Engineer: The target is a HIT domain-containing protein from Nymphalinae butterflies, and the binder is a 113-residue nanobody.

Target sequence: MSEGRLGKKLSNIFVHKPAFIYEDDKCMVFEEEFNPQAPIHFLVVPKRMKLNLLAASGDDKILLGHLIQVARRIAEDKGLEKDGFHVMVDEDFKTSRLKCLHVFGRALQHMIWPVGPGSRL

Starting nanobody: DVQLVESGGGLVQPGGSLRLSCAASESISSIKYMAWYRQGPGEQRELVAVISSDGSTLYADSVKGRFTISRDNAKNMVYLLMSNLRPEDTAVYYCNRLVRDPWGQGTQVTVSS

The two are predicted to dock like this:
């Protein structure tokens, strides 16, 4: 048996969808193409916009945990386990509901970081 | 920003068909993902279908086999062909670039006998 009962995560749901990175019953994963902020930039998009970050229920917290696990798995598949990655929460400003997670890999080249101890002066 | 205007909604009987249209104010040829969402009465907005710039598509399970998303980059149009409509498909339908604010007004689809 390959991967045991259900290795599944990235391997099995939509063999005919090369433009999409990942899909399951809770979310879909897409590359950010419009205005990427890093060399690797992808979105983890929940299928329903129901997670309210200010008033999260137990099920909402489980959903958020799942989205983060998916983000971590996709980042690993993209080779970011050594380089690290950032997760940014993007929410609807009117309702405080989660729109998606942005995942950035290989540093945010176009953002200004605070100066580190050894980077200047 | 690209402005998106939805149209083509209406009242239809169960089992009927509609084609929704989404007109973009600027070229969509460089936009990788275009999507249709819907929001039923008292419901959360939900993803219905996505189409990539290479023509690949993805559908919510609830509409798979009944709805077809397409895009015409030359005309800056995105379409949703809805077939075999059911009462639970009643919603306001929105075209969007994957959860980008602001949302348009949408187009109402009502499936009722």
């Amino acid at each position: 048996m390959s991967e045991g009962r259900l290795g599944k995560k990235l391997s099995n749901i939509f063999v005919h969808k090369p433009a999409f990175i990942y899909e399951d019953d809770k979310c879909m994963v897409f590359e950010e193409e419009f205005n990427p902020q890093a060399p690797i930039h992808f979105l983890v998009v929940p299928k329903r916009m129901k997670l309210n970050l200010l008033a999260a229920s137990g099920d909402d917290k489980i959903l958020l945990g799942h989205l983060i696990q998916v983000a971590r798995r996709i980042a690993e598949d993209k080779g970011l386990e050594k380089d690290g990655f950032h997760v940014m929460v993007d929410e609807d400003f009117k309702t405080s509901r989660l729109k998606c997670l942005h995942v950035f890999g290989r540093a945010l080249q176009h953002m200004i970081w605070p100066v580190g101890p050894g980077s200047r002066l | 920003d690209v402005q998106l205007v939805e149209s083509g909604g209406g009242l239809v009987q169960p089992g009927g068909s509609l084609r929704l249209s989404c007109a973009a104010s600027e070229s969509i040829s460089s936009i990788k993902y275009m999507a249709w969402y819907r929001q039923g009465p008292g419901e959360q907005r939900e993803l219905v279908a996505v189409i990539s710039s290479d023509g690949s598509t993805l559908y919510a399970d609830s509409v798979k086999g009944r709805f077809t998303i397409s895009r015409d980059n030359a005309k800056n149009m995105v379409y949703l062909l809805m077939s075999n409509l059911r009462p639970e498909d009643t919603a306001v339908y929105y075209c969007n670039r994957l959860v980008r604010d602001p949302w348009g007004q949408g187009t109402q689809v009502t499936v009722s006998s």

What does the site look like?

Analyst: It spans strands and loops, where the target's hydrophobic Phe20, Met28, Phe30 and Phe34 lie among charged residues such as Glu23, Glu32 and Glu33. All three of the nanobody's CDR loops take part, and its framework makes backbone hydrogen bonds with target Lys47 and Met49. Numbering is sequential along each chain, not by an antibody scheme. Every structure and outcome here is computed rather than measured.

Engineer: How does the first round's substitution, Y33R, affect the bound state?

Analyst: It is predicted to destabilise it. The binder's Tyr33, in CDR1, rests against target Phe20 and Phe30 and hydrogen-bonds to the backbone of Ala19. With arginine, no reliable binding arrangement emerges, perhaps because a positive charge suits that aromatic patch poorly.

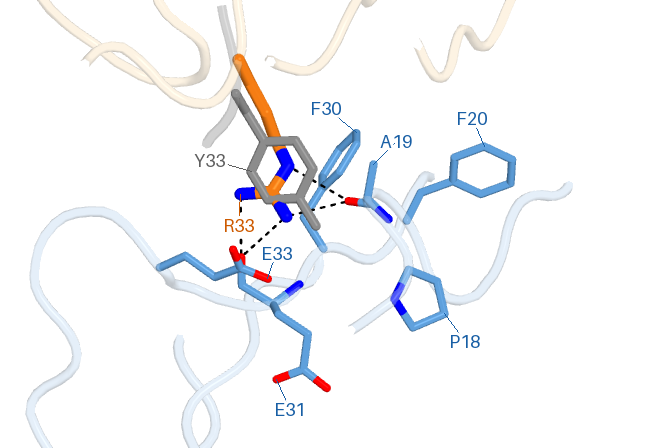
Y33R near target Ala19, Phe20 and Phe30, with the old side chain gray, the new one orange and target residues blue. In every panel, a dashed line is a polar contact in that particular model; only those that persist from model to model count as bonds in the text.

Engineer: What does T57D do to complex formation?

Analyst: It is predicted to leave it about the same. The binder's Thr57, in CDR2, only grazes target Lys17 and Phe20, and aspartate just brushes Phe20. Framework Trp103 gains contact with target Met49, to no clear benefit.

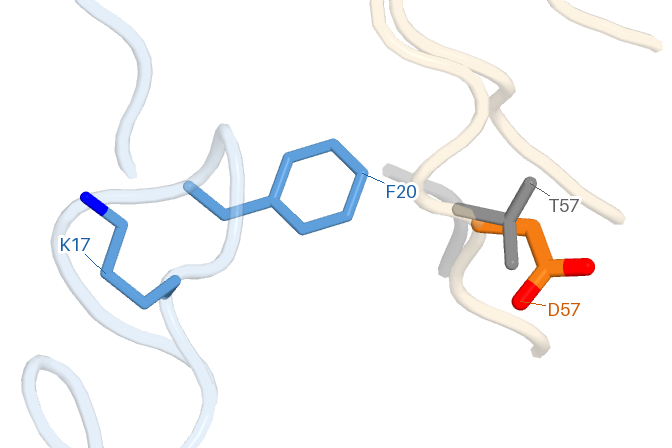
T57D beside target Lys17 and Phe20.

Engineer: Is Y33K good or bad news for binding?

Analyst: Bad news, by prediction. Lysine removes the ring that meets target Phe20 and Phe30, and the nanobody can no longer be placed with confidence. Both positively charged replacements fare poorly here.

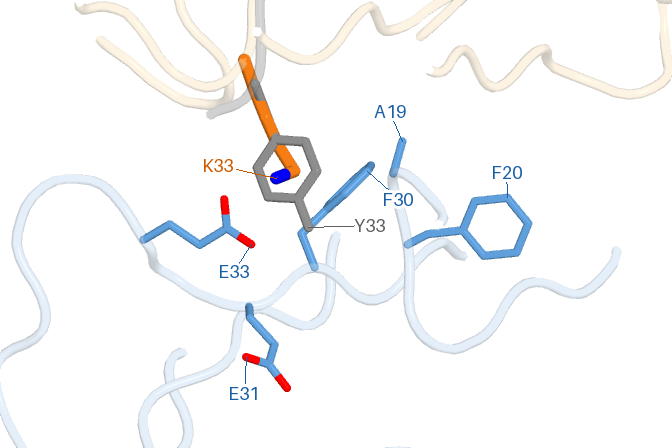
Y33K near target Ala19, Phe20 and Phe30.

Engineer: If we make L58Q, do we gain or lose affinity?

Analyst: Predicted affinity is roughly kept. The binder's Leu58, in CDR2, lies against target Phe20, Glu23 and Met28. Glutamine retains Phe20 and Met28, while binder Val99 and Trp103 pick up contacts elsewhere. A neutral polar side chain of similar size seems tolerated.

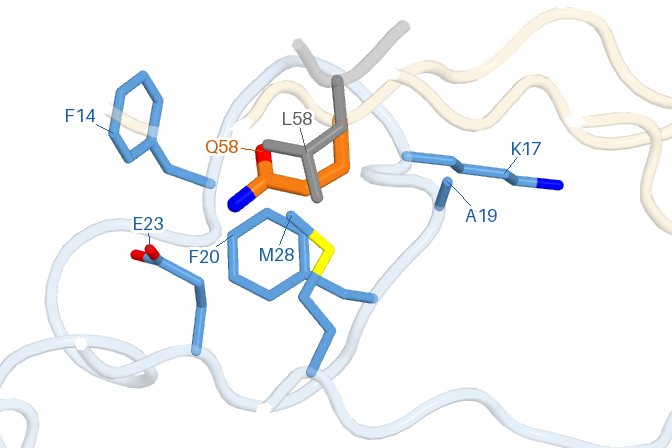
L58Q with target Phe20, Glu23 and Met28.

Engineer: Would leaving S52F off the panel mean missing a better binder?

Analyst: No, predicted binding declines. The binder's small Ser52, in CDR2, sits against target Ala19, and phenylalanine yields no dependable complex. There may be too little room for a ring.

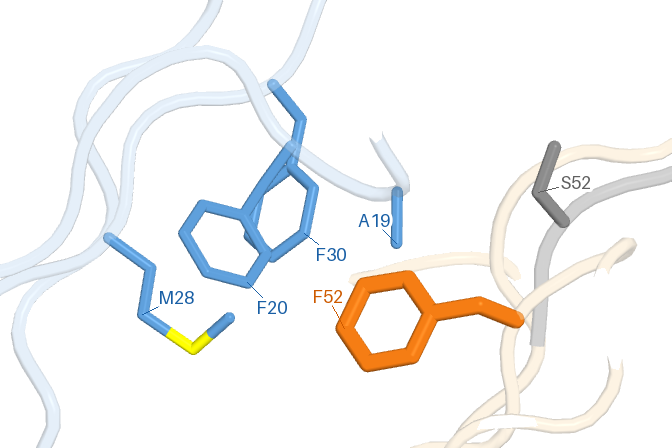
S52F near target Ala19, Phe20 and Phe30.

Engineer: Imagine the running best with only L98S changed. How does its affinity compare?

Analyst: It is expected to be lower, so the starting design stays. The binder's Leu98, in CDR3, leans on target Phe30. With serine the binding mode becomes uncertain, plausibly because a short polar group cannot cover that ring.

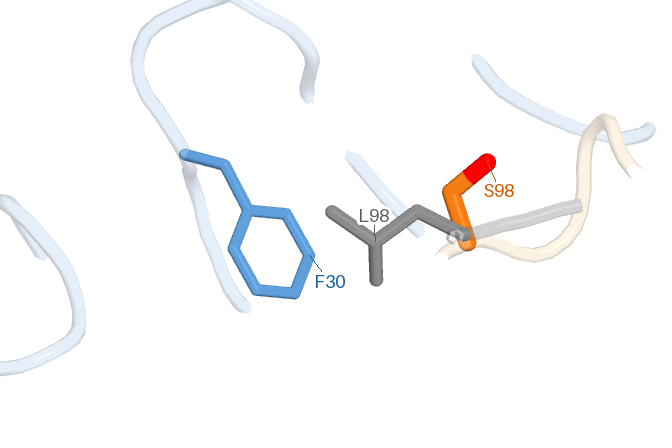
L98S beside target Phe30.

Engineer: How would you characterise the impact of L58W on the bound state?

Analyst: The modelled bound state is greatly stabilised, and L58W is carried forward. Tryptophan keeps leucine's contacts with target Phe20, Glu23 and Met28, reaches Lys47 and hydrogen-bonds to Glu23. A broad ring with an NH donor seems well matched to this partly oily, partly charged surface.

The nanobody also shifts. Its Val99 and Trp103 meet target Cys100 and Met49, while its Leu47, Val50 and Arg97 leave target Met28, Phe20 and Phe34, respectively.

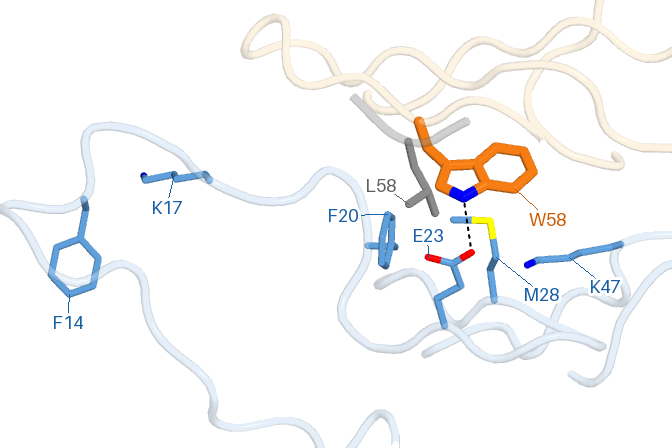
L58W among target Phe20, Glu23, Met28 and Lys47.

Engineer: Predict the effect of R97V on complex formation.

Analyst: It should be essentially unaffected. In the running best, binder Arg97 in CDR3 has no lasting target contact, and valine finds none either. Binder Trp58 loses its packing against target Glu23, and binder Arg100 its salt bridge to target Glu32, without evident cost.

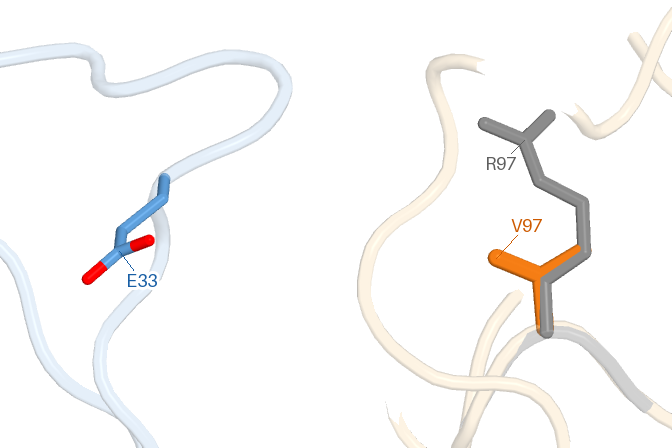
R97V near target Glu33.

Engineer: What kind of news is K32L+Y33W+L98I+D101N for binding?

Analyst: Very bad news in the prediction, with no trustworthy complex. Beforehand, binder Lys32 skims target Glu31 and Glu33, and binder Tyr33 and Leu98 both touch target Phe30. In CDR3, Asp101 forms a salt bridge with target Lys99 but also lies near the like-charged target Asp92. Reshaping two partners of Phe30 may hurt, but no single substitution can be blamed.

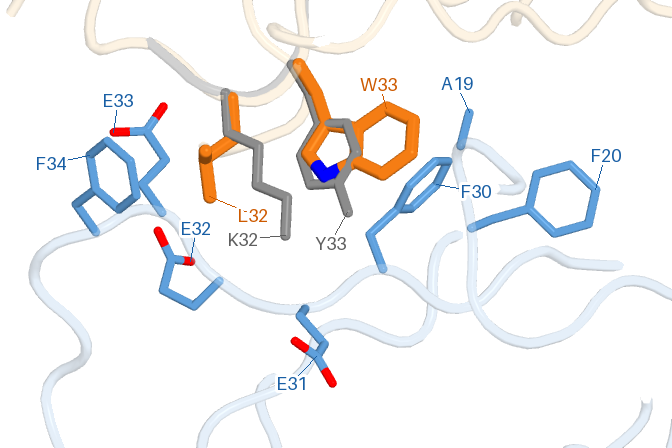
Y33W and K32L near target Phe30, Glu31 and Glu33, with the variant laid onto the earlier design's pose.

Engineer: If we make D54E, what happens to affinity?

Analyst: Computed affinity holds about level. The binder's Asp54, in CDR2, hardly reaches target Lys17, and the longer glutamate, with the same charge, makes no stable contact. Little seems to be at stake at this edge.

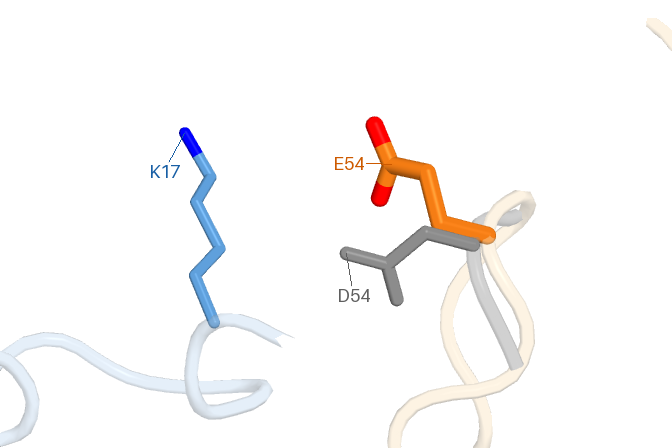
D54E beside target Lys17.

Engineer: Would dropping I31Y mean missing a better binder?

Analyst: No, it is predicted to bind about the same. The binder's Ile31, in CDR1, has no consistent target partner, and tyrosine only brushes target Phe34, apparently too lightly to matter.

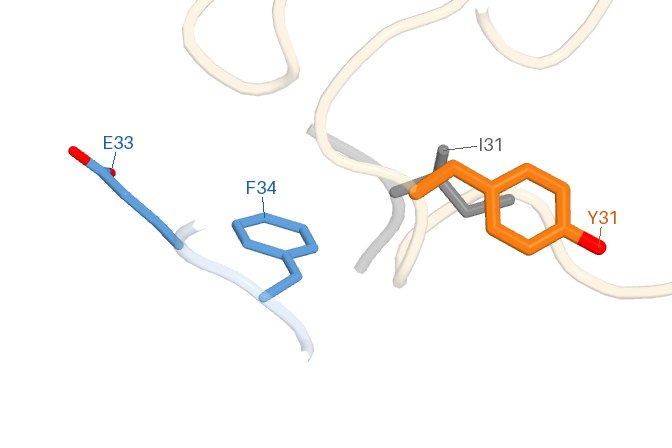
I31Y near target Glu33 and Phe34.

Engineer: How would a version carrying K32Y+S52F+D54E+S56E compare with the running best?

Analyst: Its predicted affinity is far lower, and it finds no convincing placement. In the running best, binder Ser56 hydrogen-bonds to the backbone of target Lys17 and rests on Ala19, while the other three positions touch the target lightly. Crowding of CDR2 is plausible, since S52F alone hurts the starting design, but this round cannot separate the four.

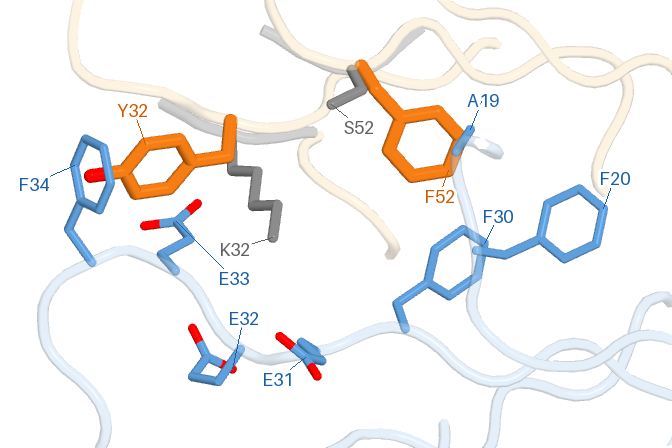
K32Y and S52F near target Ala19, Phe20 and Glu33, with the variant laid onto the earlier design's pose.

Engineer: What does R100N do to the bound state?

Analyst: It strongly destabilises the modelled complex. The binder's Arg100, in CDR3, forms a salt bridge with target Glu32, whereas the shorter, neutral asparagine holds on to nothing. Framework Arg45 and Trp103 also lose their packing against target Met49. Since R97V loses the same bridge harmlessly, the damage probably goes beyond that charge pair.

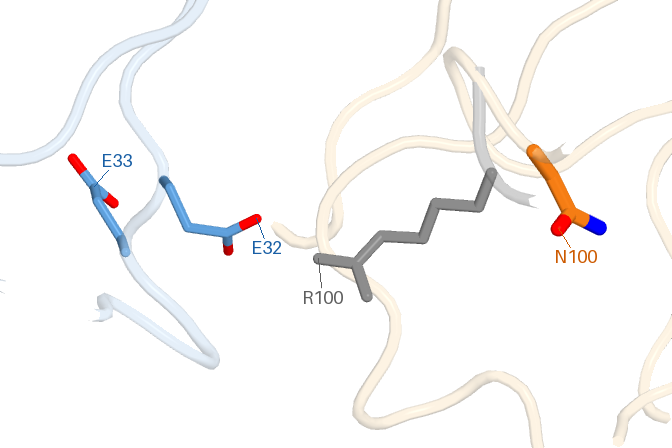
R100N near target Glu32 and Glu33.

Engineer: What is the outlook for complex formation with Y33Q+D54E+R97V+D101I?

Analyst: It is predicted to be favoured, and all four join L58W in the running best. Binder Gln33 keeps contact with target Phe30 but gives up tyrosine's hydrogen bond to Ala19. Binder Glu54 grazes target Lys17, and binder Val97 and Ile101 have no firm partners. Elsewhere, binder Lys32 and Ser56 gain target Phe34 and Pro18.

Replacing Asp101 sacrifices the bridge to target Lys99 but may relieve repulsion from target Asp92. D54E and R97V are each neutral alone, and the gain cannot be assigned to any one substitution.

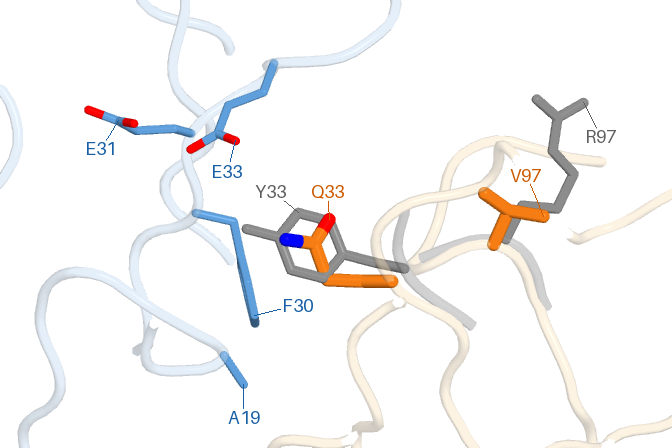
Y33Q and R97V with target Ala19, Phe30, Glu31 and Glu33.

Engineer: Is V99I good or bad news for binding?

Analyst: It is predicted to be bad news. Both side chains at this CDR3 position lie against target Lys99 and Cys100, but isoleucine loses a backbone hydrogen bond to that lysine. Binder Trp58 also loses its hydrogen bond to target Glu23, and target Phe34 trades binder Lys32 for Ile31. The extra bulk may nudge the interface out of alignment.

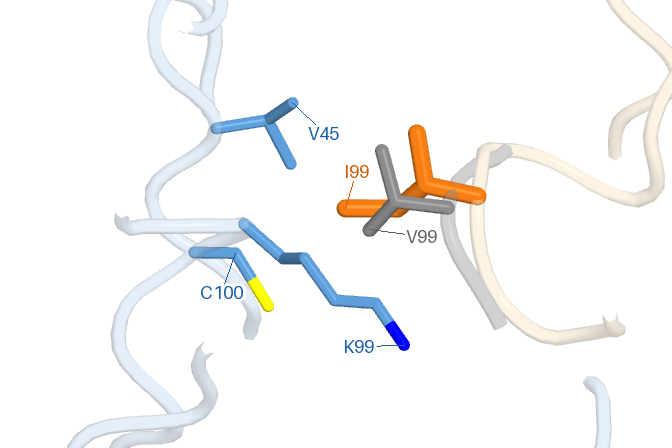
V99I beside target Val45, Lys99 and Cys100.

Engineer: If we make I31L, do we gain or lose affinity?

Analyst: We gain a great deal of predicted affinity, and I31L is carried forward. Binder Ile31 only skims target Phe34, whereas leucine settles against it, probably because branching farther from the backbone fits the ring better.

Its neighbours adjust too. Binder Lys32 exchanges a salt bridge with target Glu33 for packing. Binder Gln33 leaves target Phe30 for Glu33 and hydrogen-bonds to the backbone of target Glu31. In CDR2, Ser56 lets go of target Pro18.

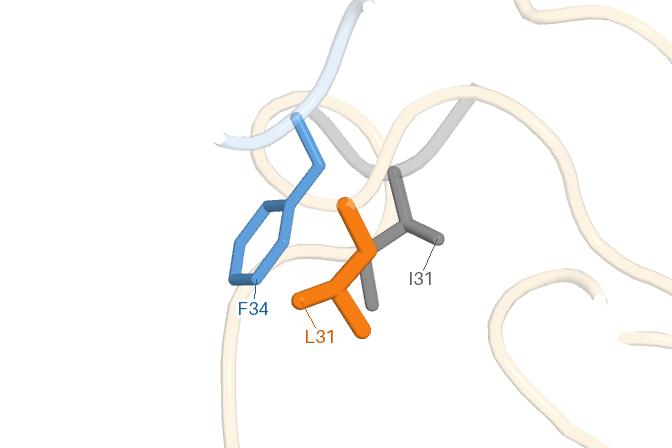
I31L beside target Phe34.

Engineer: Would leaving out Q33E mean missing a better binder?

Analyst: No, modelled binding declines. Glutamate lacks the amide that lets binder Gln33 donate a hydrogen bond to the backbone of target Glu31, and it moves from target Glu33 to Phe30, possibly repelled by those acids. Binder Ser56 and Leu98 gain target Pro18 and Val45, while binder Arg100 loses target Leu43.

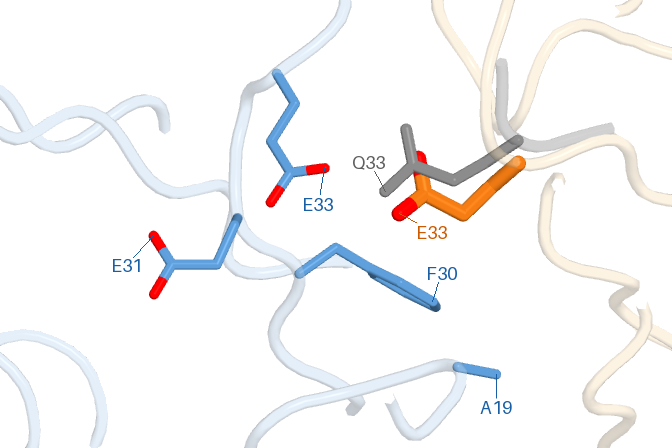
Q33E near target Phe30, Glu31 and Glu33.

Engineer: Which design is best overall?

Analyst: The one carrying I31L+Y33Q+D54E+L58W+R97V+D101I. It is predicted to bind far better than the start, with a confidently modelled interface.

Final sequence: DVQLVESGGGLVQPGGSLRLSCAASESISSLKQMAWYRQGPGEQRELVAVISSEGSTWYADSVKGRFTISRDNAKNMVYLLMSNLRPEDTAVYYCNVLVRIPWGQGTQVTVSS

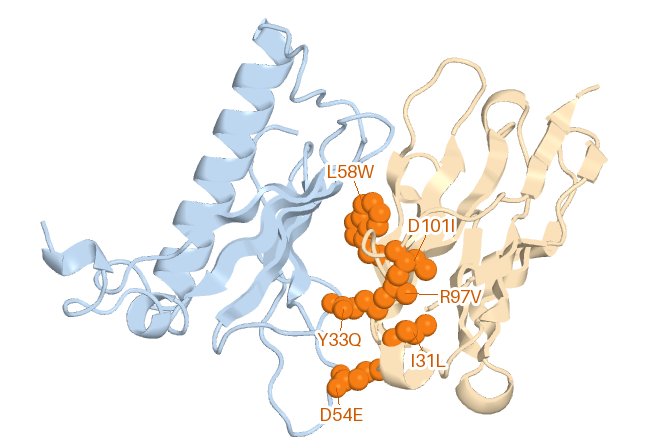
The whole final complex, with the target pale blue, the binder pale orange and side chains that differ from the start as orange spheres.

Engineer: What does this target want from a binder?

Analyst: The predictions favour well-fitted hydrophobic side chains on its aromatic residues: binder Trp58 against target Phe20 and Met28, with a hydrogen bond to Glu23, binder Leu31 on target Phe34, and binder Leu98 on target Phe30. They also favour the binder's long, positive Arg100 by target Glu32 and its compact Val99 against target Lys99 and Cys100. Binder position 33 does best with an uncharged hydrogen-bond donor, glutamine in the final setting. The framework from Gln44 to Leu47, never varied, runs along target Lys47 to Lys50, supplying backbone hydrogen bonds and a salt bridge to Arg48.

On the binder, the predictions argue against a charge at 33, a bulky ring at 52, a small polar residue at 98, extra bulk at 99 and a short neutral residue at 100. Shape appears to matter as much as hydrophobicity, since even leucine and isoleucine are far from interchangeable at position 31.